A binder for this site on the DUF192 domain-containing protein from Halomonas must cover exposed aromatic and aliphatic side chains while accommodating the arginines and polar groups among them. The changes in binding described here were predicted, not measured, and the structures were likewise computed.

Target sequence: MGYKSGKIYNLNSNEVLFSQSVCPEGFLARLRGLQWRAELNEDQAWWFRSCNSVHTFGMKFSLDVIHLSDNGMIIKIDEHIKKRRISFSSKGSTVVEIKAGLAASKGLKCGIFLGWSNA

Starting binder, a 91-residue minibinder: MSEEEELIDILYEMGEAAKDASEEEIRLIANLFNISFDDMERIVRFVKENNLSKYKTAAIMLAAYAAGAAGLKGEELEEEIEEAMRRVLRQ

Structure prediction before any mutation:
Amino acid sequence: MGYKSGKIYNLNSNEVLFSQSVCPEGFLARLRGLQWRAELNEDQAWWFRSCNSVHTFGMKFSLDVIHLSDNGMIIKIDEHIKKRRISFSSKGSTVVEIKAGLAASKGLKCGIFLGWSNA
Amino acid sequence: MSEEEELIDILYEMGEAAKDASEEEIRLIANLFNISFDDMERIVRFVKENNLSKYKTAAIMLAAYAAGAAGLKGEELEEEIEEAMRRVLRQ
Repeated sequence: MGYKSGKIYNLNSNEVLFSQSVCPEGFLARLRGLQWRAELNEDQAWWFRSCNSVHTFGMKFSLDVIHLSDNGMIIKIDEHIKKRRISFSSKGSTVVEIKAGLAASKGLKCGIFLGWSNA
Repeated sequence: MSEEEELIDILYEMGEAAKDASEEEIRLIANLFNISFDDMERIVRFVKENNLSKYKTAAIMLAAYAAGAAGLKGEELEEEIEEAMRRVLRQ
């Protein structure tokens, strides 16, 4: 299974939000996601391309899940999503998973634009 | 645990949860798999009615997930799912 390392930026401010981020490539890596991995720290995020839903089956910790439109705009945030759930947005094109609570503490809200840069 | 075993566990857990899922929850799983609601509902019924083992449940779920990820639609998708069901019953 393959994935890439990278960084996630706030495109409005050019601030690096998550410097140790992962983008899973391949359908099995995307299905597995964060399951059985260590809980994310404040610099870590997962970036799911071409994706409008993610699941938390097999997870042992909560997440904030951010849905982006096709141009990177935040259109939905599911904060503190519990295990064994599916987070979905019919208009979403990208999903970002971060440590629960970071969306609020970093002031992320609908209308902010996020971007990915390969490491 | 190997990544293959972790994937099997995830797929099995989803299949087991789907047995008691509401229609809305089945629609969410179908969307996650990129397949139609009707195809996912048929899989759920099959898993439930045949009381499949962990690996057989995971095999059906994996076949559906892979077919959706490959972009199969309509009759081609239905045939892939039906063949996976037939394989599981022959074992």

In the starting model, binder helix 1 ran from the target's helical L28, L31 and R32 to its loop residue F57. Helix 2 lay against the target's strand residues S53 to H55, I86 and F88, and helix 4 covered target F27. Each trial was made on the best design so far, termed the template, and compared with it.

L11->W was evaluated for its effect on binding, and the prediction was strongly unfavorable. The leucine, in binder helix 1, had packed against target L31, whereas the variant could not be docked with confidence. An indole ring was probably too bulky for this aliphatic contact.

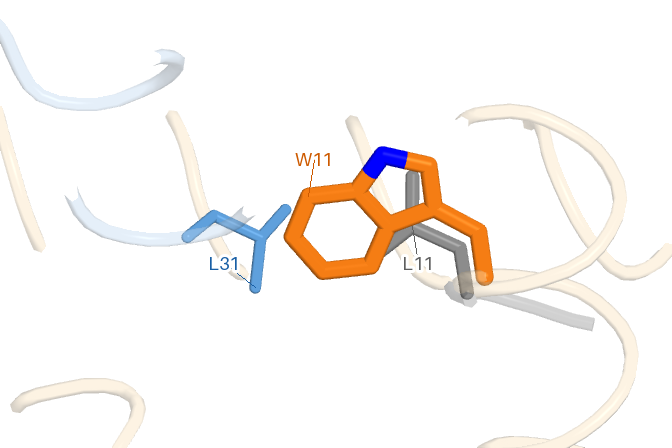
L11->W near target L31, with the variant laid onto the template's pose; in close-ups the old side chain is gray, the new one orange and target residues blue. Only one of the repeated predictions is pictured each time, with dashes for its possible hydrogen bonds; only those that persist from model to model count as bonds in the text.

E6->W probably left the binder holding the target far less tightly. This helix 1 glutamate had formed a salt bridge with target R32 and rested against target W36. The variant had no reliable pose, suggesting that an aromatic surface could not make up for the missing charge pair.

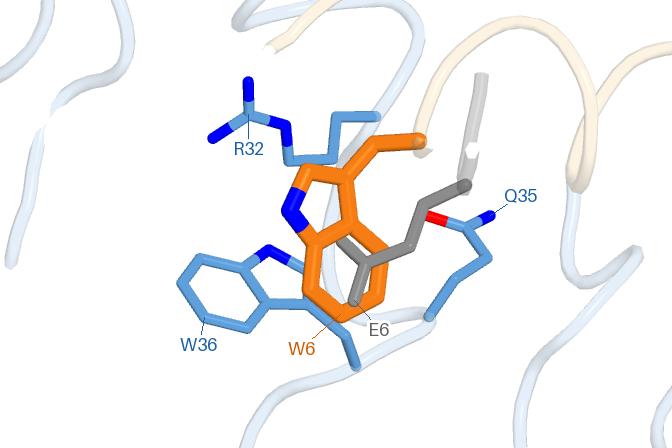
E6->W beside target R32, Q35 and W36.

With E13->Y and Y65->M, the binder was predicted to bind much less readily. In helix 1, E13 had contacted target F57 and hydrogen-bonded to the backbone of target G58. In helix 4, Y65 had covered target F27 and L31 and hydrogen-bonded to the F27 backbone. Both polar contacts were put at risk, but no dependable complex emerged, and the two effects could not be separated.

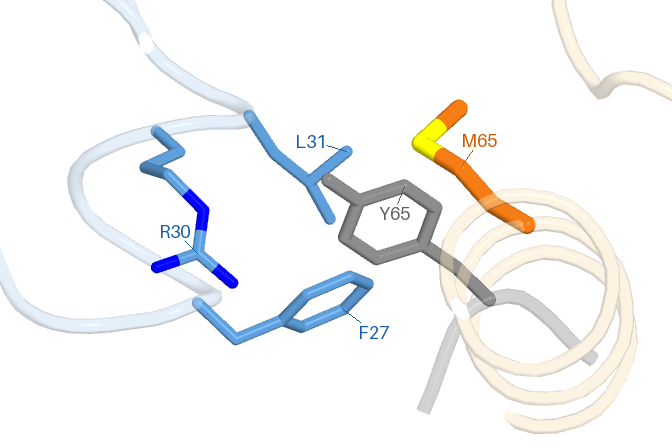
Y65->M beside target F27, R30 and L31.

When the binder was modified through L28->M, its predicted affinity fell. This helix 2 leucine had sat on target I86 and F88, and the variant's placement was uncertain. Methionine is also hydrophobic, so the loss may have reflected the fit of a longer, more flexible chain.

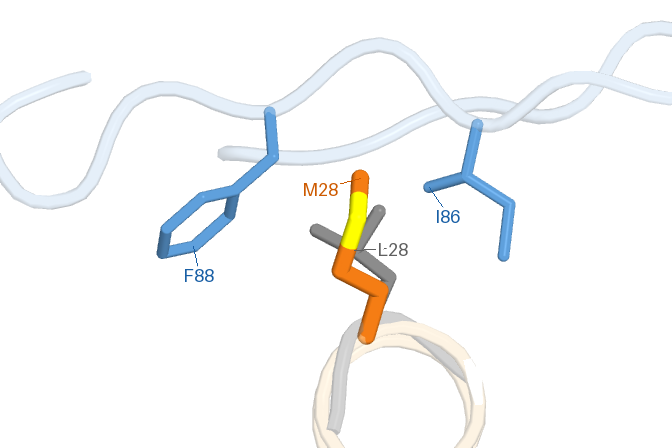
L28->M beside target I86 and F88.

For the variant with E6->D and L11->I, binding was expected to decrease sharply, and no pose was well supported. Aspartate kept the charge but shortened the reach toward target R32, while isoleucine altered the shape presented to target L31. Either mutation could have been responsible.

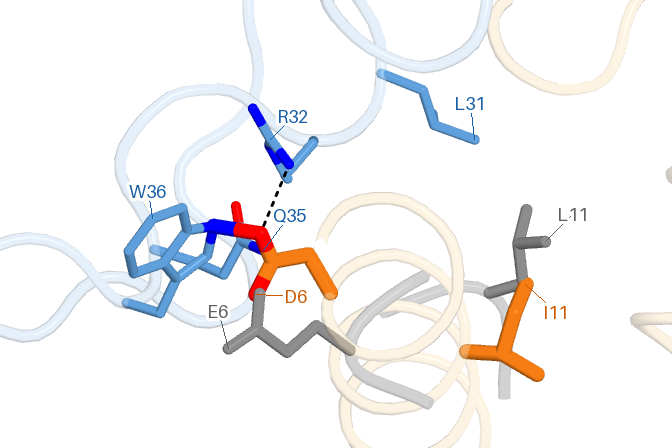
E6->D and L11->I beside target L31, R32, Q35 and W36.

After I10->S and Y65->N, the binder was predicted to bind far more loosely. I10, in helix 1, had lain against target R32 and Q35, and Y65 against target F27 and L31. Both replacements were small and polar, so a loss of buried nonpolar surface was a plausible cause, although the pair yielded no trustworthy structure.

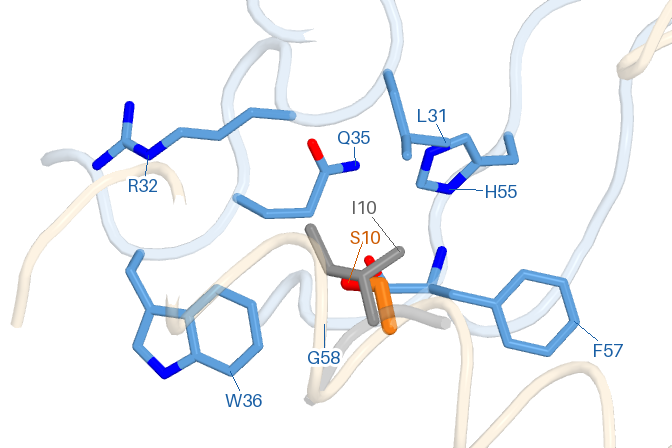
I10->S, laid onto the template's pose, near target residues including R32, Q35 and W36.

L32->I was assessed next, and the computed effect was strongly unfavorable. The helix 2 leucine had nestled among target S53, V54, H55 and I86, whereas its isomer gave no convincing pose. Since size and hydrophobicity were essentially unchanged, branching at the beta carbon probably suited this site, or the helix, poorly.

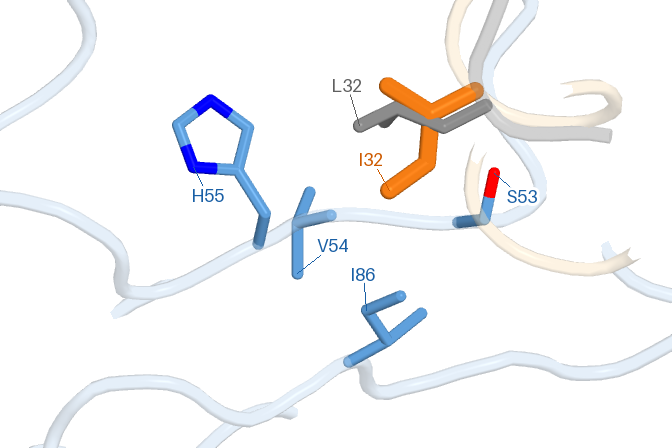
L32->I beside target S53, V54, H55 and I86.

E25->R probably left the binder gripping the target more tightly. The glutamate, in helix 2, had made no persistent contact, but the arginine hydrogen-bonded to the backbone of target R84. Its length and guanidinium donors apparently allowed it to reach a main-chain carbonyl, even one belonging to another arginine. This variant became the template.

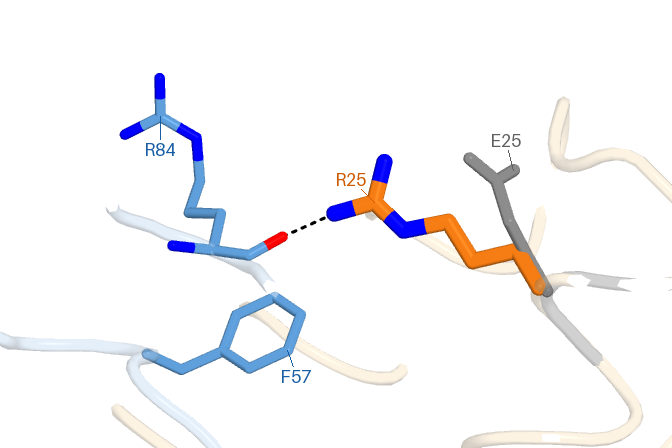
E25->R beside target F57 and R84.

Carrying R25->K and L32->V, the binder was modelled as binding much less readily. Lysine lost the hydrogen bond to the target R84 backbone, suggesting that positive charge alone did not secure it. Valine retained target I86 but no longer reached S53, V54 or H55, and binder E3 also stopped packing on target R32. The share of each mutation remained unresolved.

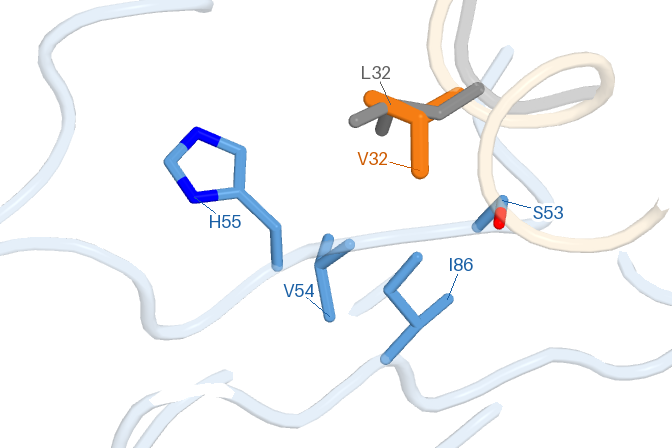
L32->V beside target S53, V54, H55 and I86.

Through L28->F, the binder's predicted affinity fell steeply. The leucine's packing on target I86 and F88 gave way to an unreliable pose. Together with the methionine result, this suggested that the position required leucine's compact, branched shape as well as hydrophobicity.

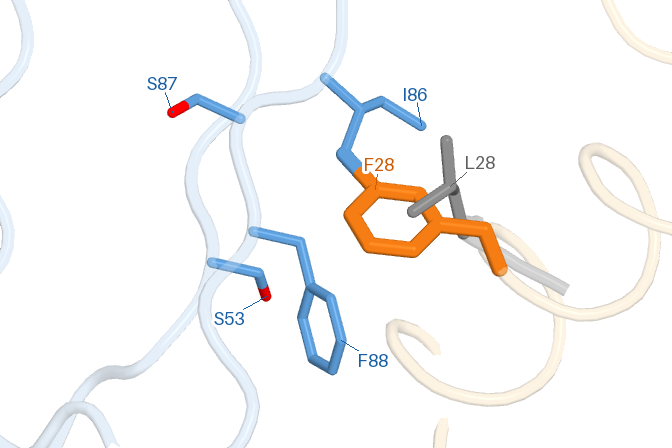
L28->F beside target S53, I86, S87 and F88.

Once E3->D and M14->L were introduced into helix 1, binding was expected to decrease. Aspartate kept the salt bridge to target R32 but lost the accompanying packing, and leucine kept target F57 but lost H55. Elsewhere, binder I10 gained contact with target L31, while binder R25 lost its hydrogen bond. The shorter side chains may together have shifted the binder's seating.

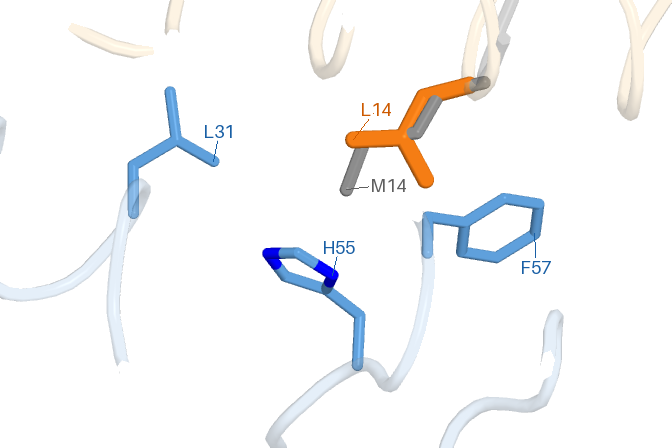
M14->L beside target L31, H55 and F57.

After L28->H and A69->Y, the binder likely bound far more loosely, and its position on the target was ill defined. Histidine put a polar ring where leucine had met target I86 and F88, and tyrosine added bulk where a helix 4 alanine had touched target F27. The earlier sensitivity of binder position 28 made histidine suspect but did not clear tyrosine.

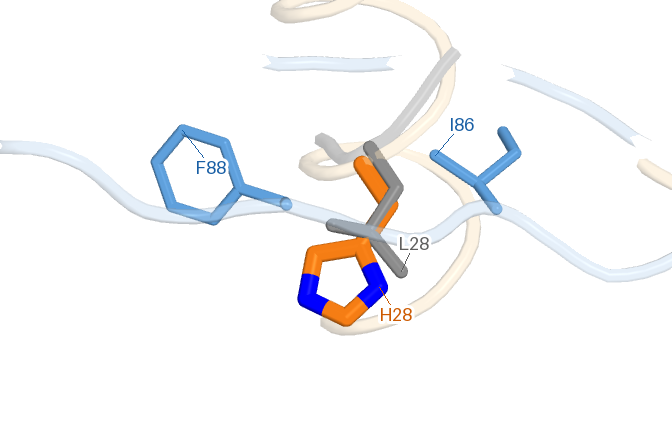
L28->H beside target I86 and F88.

E13->K was evaluated, and the predicted effect on binding was strongly unfavorable. In this template the glutamate only grazed target F57, G58 and R84, so lost contacts hardly explained the result. The variant had no credible pose, and repulsion between lysine and target R84 was one possible cause.

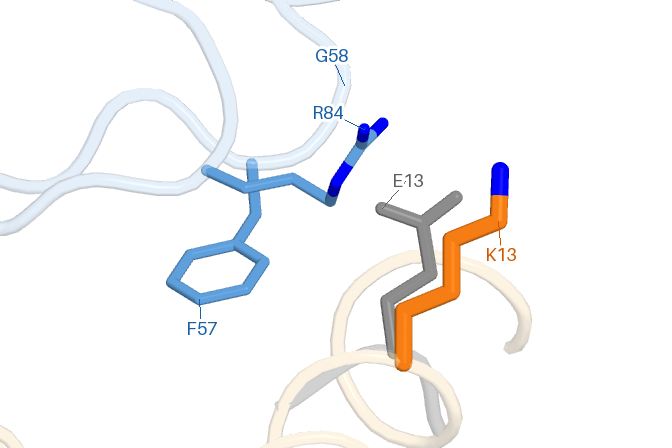
E13->K, laid onto the template's pose, near target F57, G58 and R84.

Together, L7->I and I29->F probably left the binder binding more tightly. In helix 1, isoleucine kept contact with target L28 but gave up target L31 and R32. In helix 2, phenylalanine retained target I86 and also reached F57, and binder E13 now packed against target F57 and R84. The added aromatic contact was a plausible source of the gain, but neither mutation was tested alone. Both were carried into the new template.

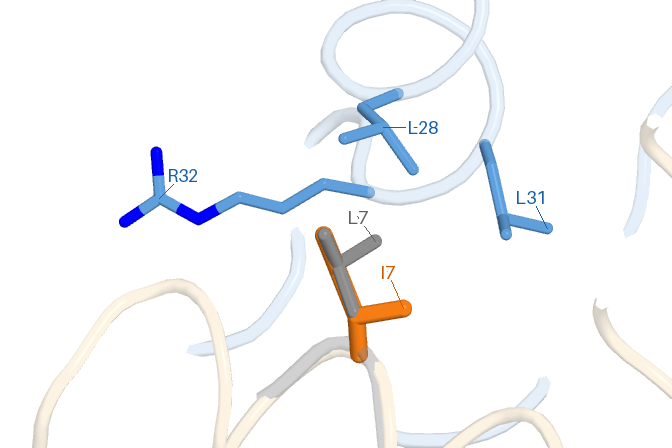
L7->I beside target L28, L31 and R32.

With A17->V and L77->F, the binder was predicted to bind about as before. Valine, in helix 1, touched target F57 just as alanine had, and position 77, in helix 5, made no lasting contact with either side chain. The extra bulk apparently found nothing new to cover, and the template was kept.

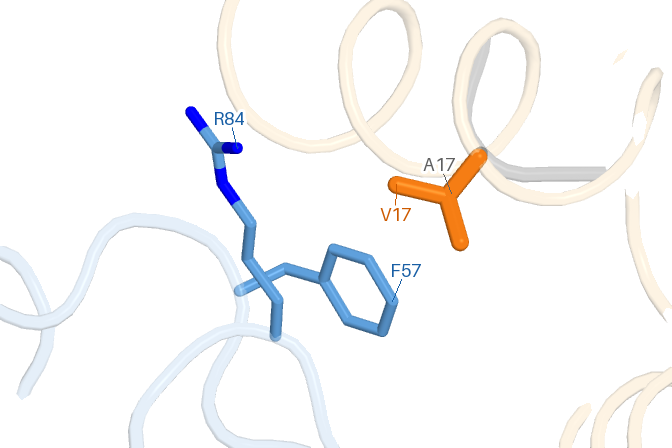
A17->V beside target F57 and R84.

When I7->V and L28->K were combined, the binder's computed affinity fell markedly. Valine kept target L28 and added R32, whereas lysine kept target I86 but lost F88. Binder E13 also lost the salt bridge it made with target R84 in the template. A charge on the hydrophobic strand patch was the likelier culprit, though it was not isolated.

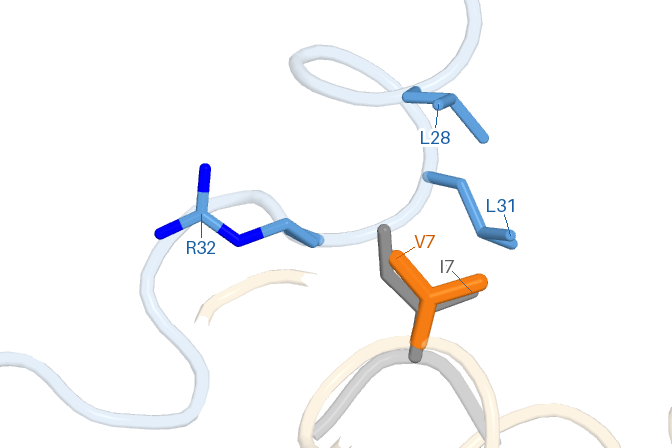
I7->V beside target L28, L31 and R32.

For the M14->E variant, binding was expected to decrease greatly. Methionine had lain across target H55 and F57, and no pose could be assigned confidently with glutamate. Pressing a carboxylate against these rings would probably have cost it hydration without adequate compensation.

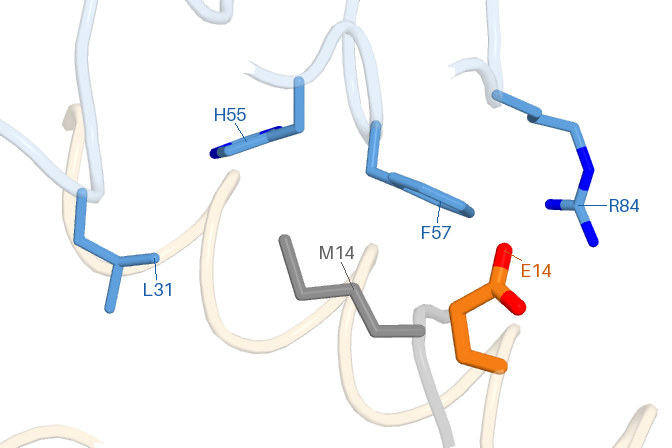
M14->E, laid onto the template's pose, near target L31, H55, F57 and R84.

The best design overall carried L7->I, E25->R and I29->F. It was predicted to bind far better than the starting binder, and its interface was modelled with confidence.

Final sequence: MSEEEEIIDILYEMGEAAKDASEERIRLFANLFNISFDDMERIVRFVKENNLSKYKTAAIMLAAYAAGAAGLKGEELEEEIEEAMRRVLRQ

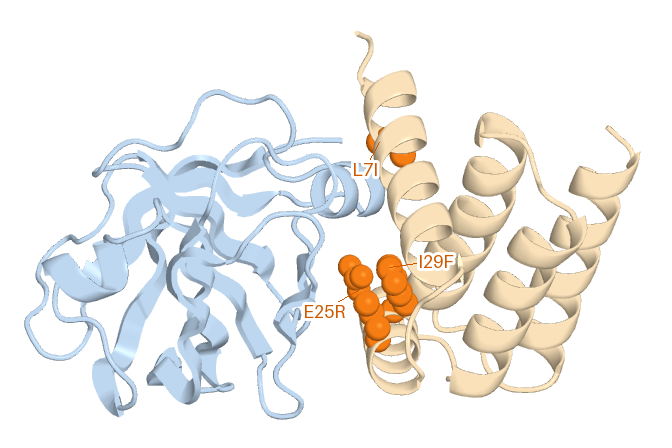
The final complex, with the target pale blue, the binder pale orange and side chains that differed from the start as orange spheres.

The predictions favored a closely fitted hydrophobic core. Leucine was preferred at binder position 28, against target I86 and F88, and at position 32, against target S53 to H55 and I86. Binder L11 suited target L31, and the flexible M14 suited target H55 and F57. Binder F29, spanning target F57 and I86, was favored jointly with I7. Binder I10 on target R32 and Q35, and Y65 and A69 on target F27, were retained, though they were varied only alongside other mutations.

Around this core, the predictions favored long charged side chains: glutamate at binder position 6 for target R32, glutamate at 13 for the side chain of target R84, and arginine at 25 for its backbone. They argued against bulky rings at binder positions 6, 11 and 28, beta branching at 32, a positive charge at 13, and charged or polar groups on the target's hydrophobic patches. Even conservative replacements of the core leucines were predicted to weaken binding.